# Mutations in a minibinder against a bacterial hemerythrin domain

The target is a hemerythrin domain-containing protein from a candidate division NC10 bacterium.

Target sequence: MKATDIIITDHNIIRKALLSLDRALLMRPPHWTVVARNVANYLDVELREYLNSEEVWLFQPLAKTGADAAGVVAELEREHRDLEARLAEFKALTRQPIGDATAELVRQRGLALVKEFLHHMFLEEELGFTLAEQRLGSAHLERVAEHILLLREAEKGLEEPAAID

Starting minibinder, 87 residues: SERAEAKRELRRLRDEAYALYVRIERNDTDELYDAFMDVLAKAFDIIQRVMSSPRDVRLSYELAIAVQFGQAGEAMAIFRELIRRLD

Computed backbone of the complex, before any changes:
Amino acid sequence: MKATDIIITDHNIIRKALLSLDRALLMRPPHWTVVARNVANYLDVELREYLNSEEVWLFQPLAKTGADAAGVVAELEREHRDLEARLAEFKALTRQPIGDATAELVRQRGLALVKEFLHHMFLEEELGFTLAEQRLGSAHLERVAEHILLLREAEKGLEEPAAID
Amino acid sequence: SERAEAKRELRRLRDEAYALYVRIERNDTDELYDAFMDVLAKAFDIIQRVMSSPRDVRLSYELAIAVQFGQAGEAMAIFRELIRRLD
């Protein structure tokens, strides 16, 4: 198992969430706003760890392999910042009371977010991951995968419900 | 406390949702499912105030998806799990 295989699995999880958001806009209010709000919360929590894993474990080593690879990484990381900003804006919109005018804005921003994310992941898989496999090689990517899986298992062992009282 | 009050209200909503789920299992109608979704919408508002761990956010998302796709049994199972995690 290579690190690129793990990240593709992460992308498929994110795709399912994005497609659920896209489909929720066909439901009637107030039910689609509940789905949209929960998808936004989920993405806000989960996506930062997935993007950080890509940047730390894949992009940083890739950028060191040459100026061309550094250029590809810089563009993909810029897209990560743009997506994080758009997700934060969308999440804020879903937490406001949603009337008729707000509902249309949430719908339009949600659809745009879905399109941008899907396009970004396509570019990563077609360009970034292909280049990473060529430049870093299977043995490196397998060692990175082992580290990612160990860290994720350790984090699961430390997770606890938040204490509010 | 606010957390204790939230738990009591979530348990009340769980019981209400379960009564609707039992009726849905006997005769699944749009009206019954809409009522079920309305109860869960109220529960989501409370959940968002009192649950913040990554696992709780994931479970709340899975509950919303189960509701979106008409999976009342799965929704009830996840809702029960969320409430149990508050204990």

The site on the target is largely helical, mixing nonpolar side chains (A17, V34, V35, V39, V45) and the ring of Y42 with polar groups (S20, H31, N38, N41) and arginines (R23, R28, R37). The binder meets it with helices 2 and 3. All structures and outcomes here are predictions from a structural model, plausible but untested by experiment.

Each trial mutates the current lead, the best binder so far, beginning with the starting design.

## Trial 1: F44N and S52L

Binder F44, in helix 2, rests against target V34 and N38, while loop residue S52 has no lasting target contact. Together, F44N and S52L are predicted to diminish binding sharply. The variant cannot be placed reliably on the target, possibly because a small, polar asparagine cannot cover V34 as the phenyl ring does.

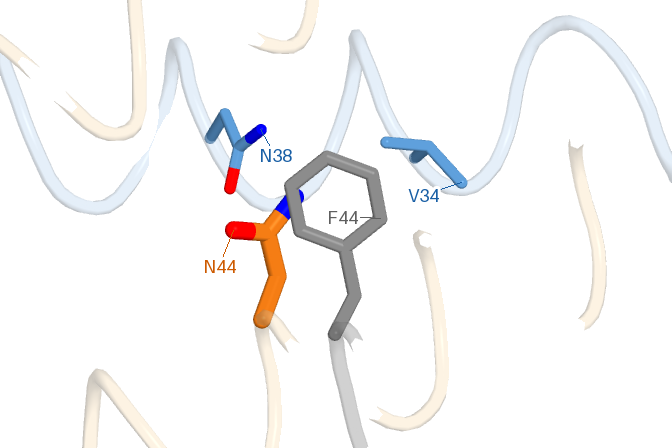
F44N beside target V34 and N38, with the old side chain gray, the new one orange and target residues blue. Dashes in these pictures mark polar contacts in a single prediction; only those that persist from model to model count as bonds in the text.

## Trial 2: S53L and Y61Q

Binder Y61, in helix 3, lies against target A17, V39 and Y42, and loop residue S53 grazes target E160. With S53L and Y61Q, the design badly underperforms the current lead in silico. No dependable binding arrangement emerges. Losing an aromatic ring from a hydrophobic patch is the likelier cause, although neither mutation is tested alone.

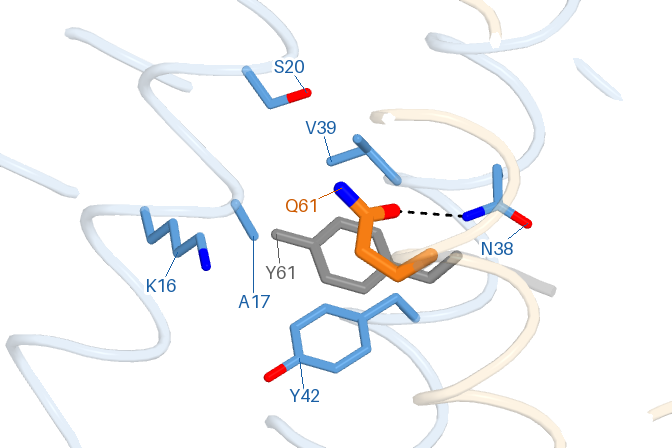
Y61Q among target A17, V39 and Y42.

## Trial 3: S60K and A64E

Both helix 3 positions face target N38: binder S60 hydrogen-bonds to it and A64 sits against it. S60K with A64E is predicted to diminish binding greatly, and the binder's placement becomes uncertain. Long, charged side chains probably lack room here, and burying them would cost favorable interactions with water.

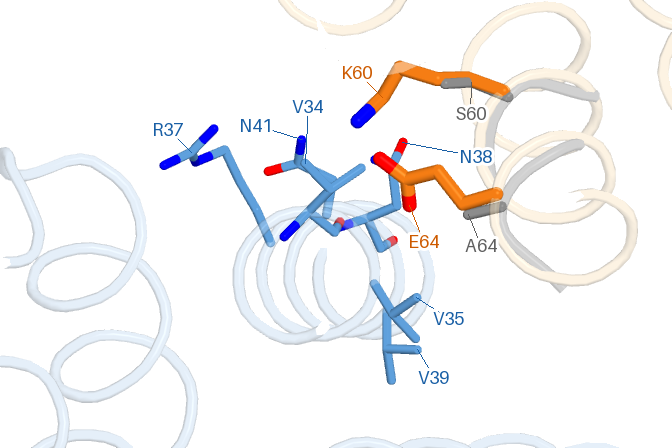
S60K and A64E around target R37, N38 and N41, with the variant laid onto the earlier design's pose.

## Trial 4: F44L and Y61V

Smaller aliphatic side chains replace two binder rings: F44, which covers target V34 and N38, and Y61, which meets target A17, V39 and Y42. In silico, the variant underperforms the current lead. It has no well-defined bound position, suggesting that hydrophobicity cannot replace ring size and shape at one or both sites.

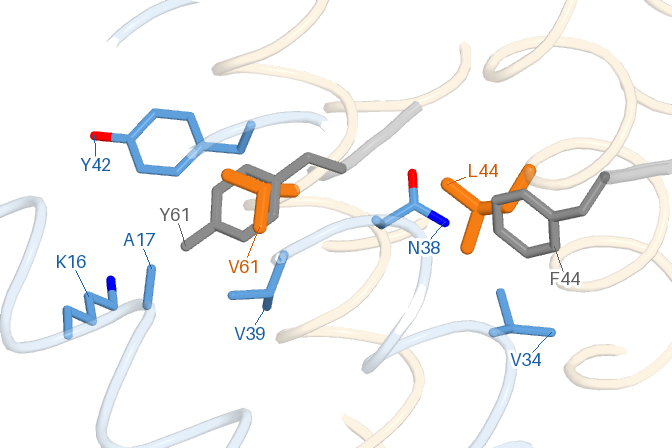
F44L and Y61V near target A17, V34, N38, V39 and Y42.

## Trial 5: R49M, P54M and Y61W

Y61W enlarges the binder ring facing target A17, V39 and Y42. P54M replaces a helix 3 proline touching target V45, and R49M alters a helix 2 residue with no persistent target partner. The combination is predicted to diminish binding severely and yields no trustworthy complex. Tryptophan may be too bulky, or proline may help shape the start of helix 3.

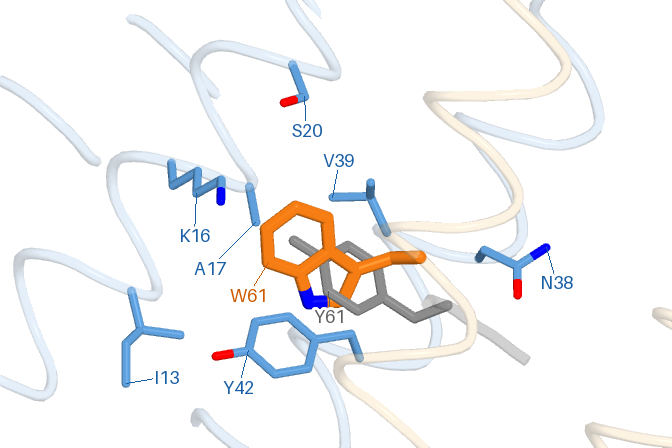
Y61W with target I13, A17, V39 and Y42.

## Trial 6: S60E and R85Q

S60E puts a carboxylate where the binder's serine hydrogen-bonds to target N38, while R85Q changes a helix 4 residue without regular target contact. This pair underperforms the current lead in silico by a wide margin. Its contacts cannot be assigned reliably, but the result echoes trial 3 and suggests that position 60 tolerates length or charge poorly.

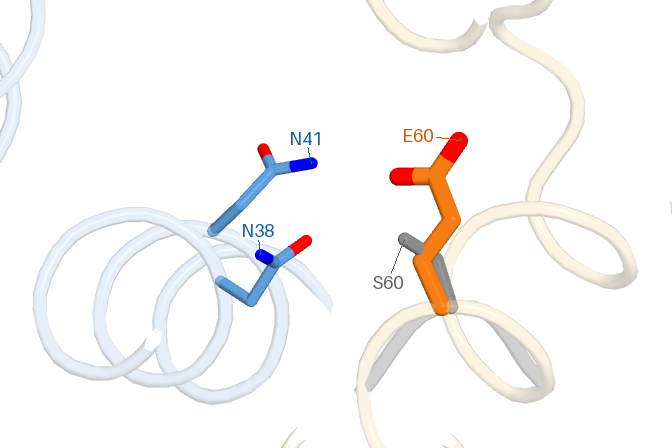
S60E next to target N38 and N41.

## Trial 7: R55L and S60A

In binder helix 3, R55 brushes target E159 and S60 hydrogen-bonds to target N38. Making both nonpolar with R55L and S60A is predicted to boost binding greatly, and the variant becomes the current lead.

L55 holds no stable target contact, and A60 only skims N38, so new contacts do not explain the gain. Alanine may help by favoring the helix while staying small, though the two mutations' contributions cannot be separated.

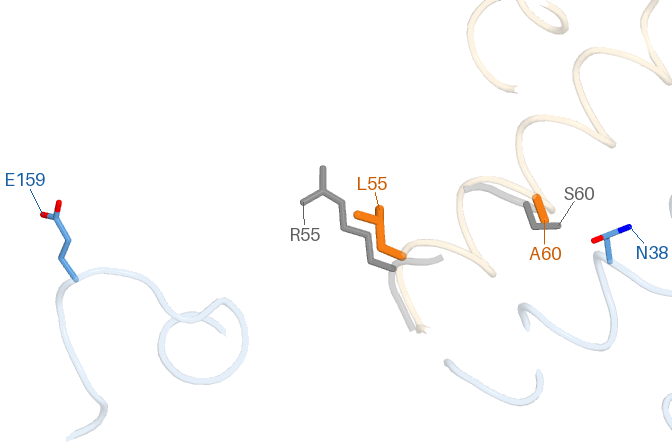
R55L and S60A with target E159 and N38.

## Trial 8: D38M and Q68I

Binder D38, in helix 2, hydrogen-bonds to target H31. Binder Q68, in helix 3, hydrogen-bonds to the backbone and side chain of target S20 and touches M27 and V35. D38M with Q68I underperforms heavily in silico, leaving the complex poorly defined. Neither hydrophobic replacement can reproduce those hydrogen bonds, which may account for the loss.

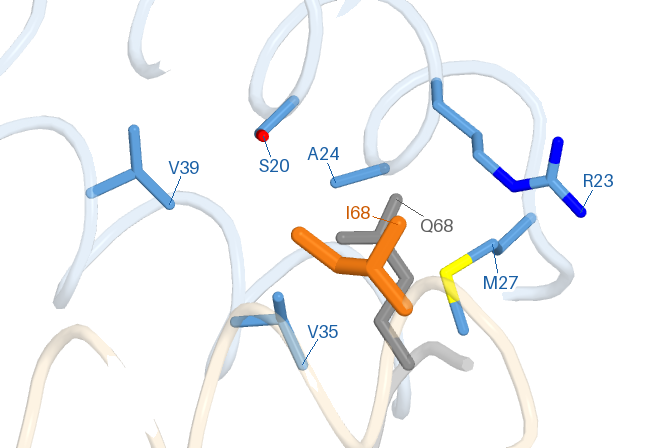
Q68I near target S20, M27 and V35.

## Trial 9: Q48H, M51L and F69Y

Binder Q48, in helix 2, lightly contacts target R37 and R95; loop residue M51 has no consistent partner; and F69, in helix 3, leans on target R23. The variant carrying Q48H, M51L and F69Y outperforms the current lead in silico and replaces it.

H48 lies along target R37 and hydrogen-bonds to N38. Y69 retains target R23 and adds a hydrogen bond to S20, while L51 stays unengaged. The two rings, each pairing surface contact with a polar bond, plausibly supply the gain, though neither is isolated.

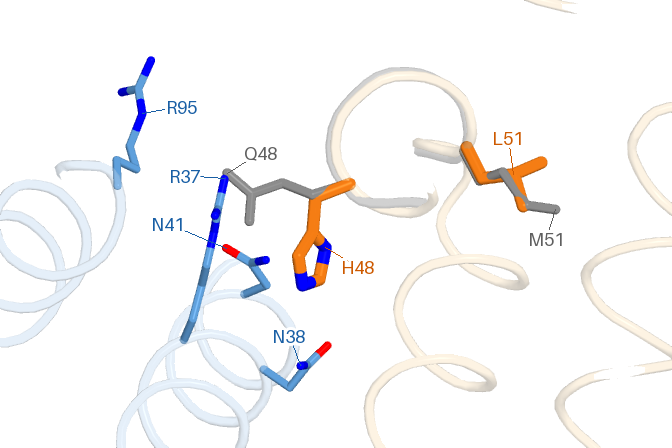
Q48H and M51L with target R37, N38, N41 and R95.

## Trial 10: M37F, A43I and D45N

These mutations lie in binder helix 2, where M37 touches target H31, A43 has no lasting target contact and D45 just reaches target R37. Predicted binding is essentially unchanged, so the current lead stays.

F37 spans target H31 and V34, N45 hydrogen-bonds to target R37, and I43 remains uninvolved. Binder D30 also gains a salt bridge to target R28, and binder Y33 meets H31. These extra contacts bring no evident net benefit.

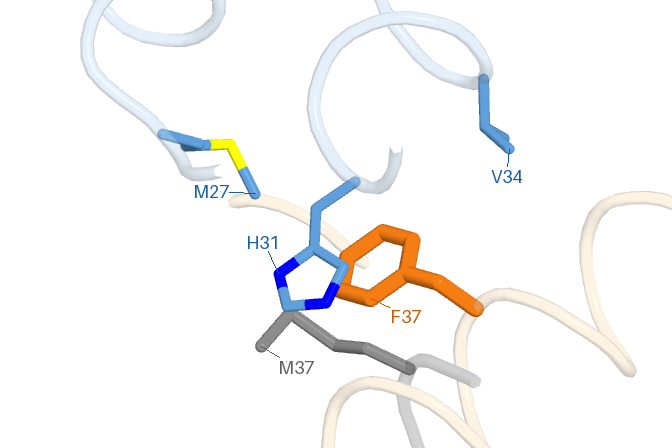
M37F beside target M27, H31 and V34.

## Trial 11: Y33W and D45N

Y33W enlarges a helix 2 ring that does not regularly touch the target, and D45N removes a binder charge at the fringe of target R37. The pair is predicted to diminish binding.

W33 and N45 make only glancing contact with target H31 and R37, respectively. Binder D30 gains a salt bridge to target R28 and binder M37 reaches target V34, so the contacts leave the decline unexplained.

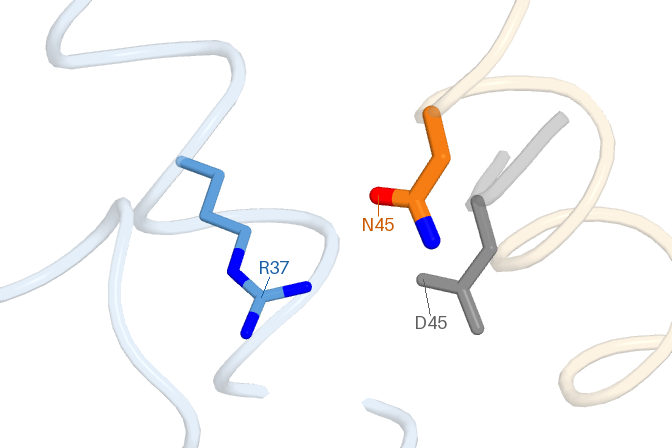
D45N opposite target R37.

## Trial 12: M37F and I46V

M37F again replaces the binder methionine against target H31, now with I46V at a helix 2 position lacking a target partner. The variant roughly matches the current lead in silico and is not carried forward.

F37 covers target P30, H31 and V34, while V46 stays unengaged. Binder D30 and Y33 pick up target R28 and H31, but binder H48 no longer rests on target R37. Gains and losses may cancel.

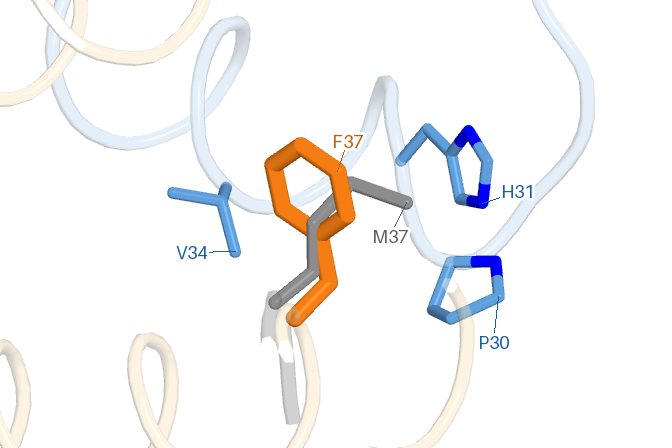
M37F with target P30, H31 and V34, with the old binder laid onto the new pose.

## Trial 13: A41E, V57M and Y61H

Binder A41, in helix 2, grazes target V34. In helix 3, V57 sits against target N41 and V45, and Y61 against target A17, V39 and Y42. Introducing A41E, V57M and Y61H is predicted to diminish binding steeply, and no reliable interface forms in the model. A charge beside V34, a longer side chain at 57 or a smaller, more polar ring at 61 could each contribute.

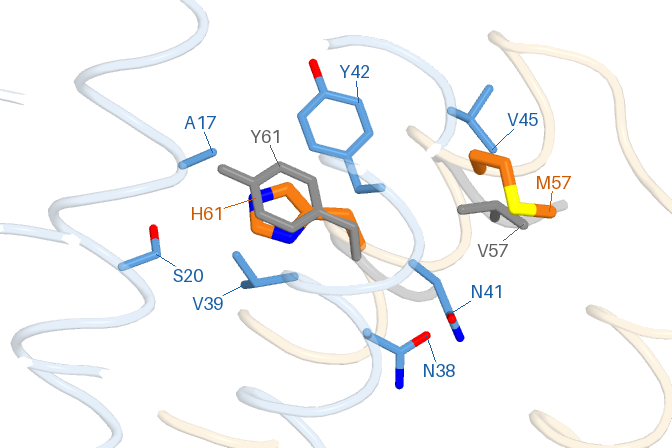
V57M and Y61H among target A17, V39, N41, Y42 and V45.

## Trial 14: H48L, Q68E and Y69R

Binder H48 hydrogen-bonds to target N38, and binder Q68 and Y69 to target S20; the three also touch target R37, V35 and R23, respectively. With H48L, Q68E and Y69R, the design strongly underperforms in silico. Its bound geometry is unresolved. Leucine cannot hydrogen-bond through its side chain, glutamate lacks glutamine's donor group, and arginine may repel R23, so any of the three could be responsible.

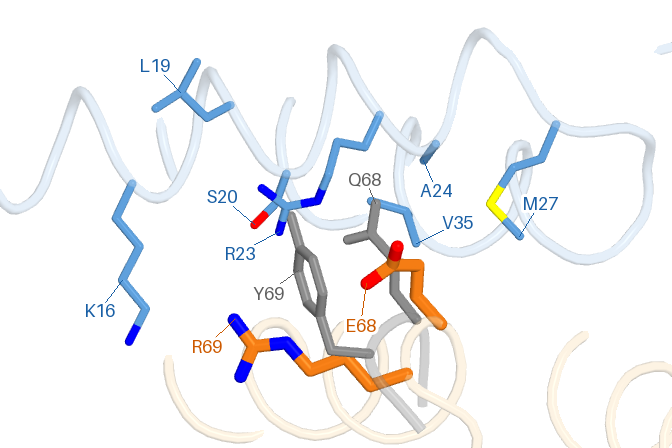
Q68E and Y69R near target S20, R23 and V35.

## Trial 15: Y33W and L63A

Neither binder Y33, in helix 2, nor L63, in helix 3, keeps regular contact with the target. Y33W with L63A is predicted to diminish binding.

The binder shifts: W33 settles on target H31, D30 forms a salt bridge with target R28 and D34 meets target P30, while H48 loses its packing against target R37. A63 remains unengaged but may weaken the binder's core. Y33W, shared with trial 11, is also suspect.

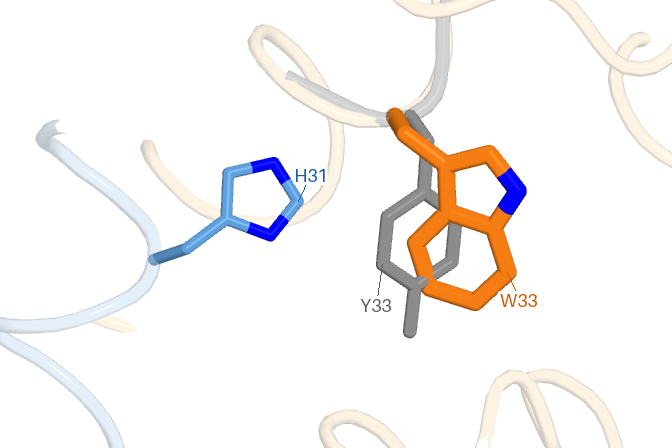
Y33W beside target H31, with the old binder laid onto the new pose.

## Final design: Q48H, M51L, R55L, S60A and F69Y

The best design comes from trial 9 and includes the mutations of trial 7. It far outperforms the starting design in silico, with a confidently modelled interface.

Final sequence: SERAEAKRELRRLRDEAYALYVRIERNDTDELYDAFMDVLAKAFDIIHRVLSSPLDVRLAYELAIAVQYGQAGEAMAIFRELIRRLD

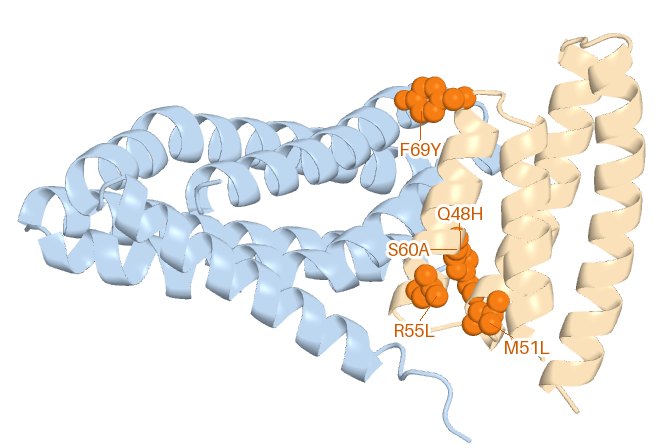
The final complex, with the target pale blue, the binder pale orange and side chains that differ from the start as orange spheres.

## What the target wants from a binder

The predictions favor aromatic rings at binder F44, over target V34 and N38, and Y61, over target A17, V39 and Y42. Beside target N38, they favor small residues, with alanine at binder positions 60 and 64. They also favor side chains that both pack and hydrogen-bond: binder H48 at target R37 and N38, Q68 at target V35 and the S20 backbone, and Y69 at target R23 and S20.

At one end of the interface, compact binder P54 and V57 cover target V45, and R58 lies against target Y42. At the other, acidic binder D34 pairs with target R28, and either methionine or phenylalanine at position 37 appears to suit target H31.

The predictions disfavor long, charged residues at binder positions 60 and 64, tryptophan at 33, and the tested replacements of F44, Y61 and Q68. Added contacts around target R28 and H31 bring no predicted advantage. Because every trial combines mutations, these preferences for single positions remain inferences.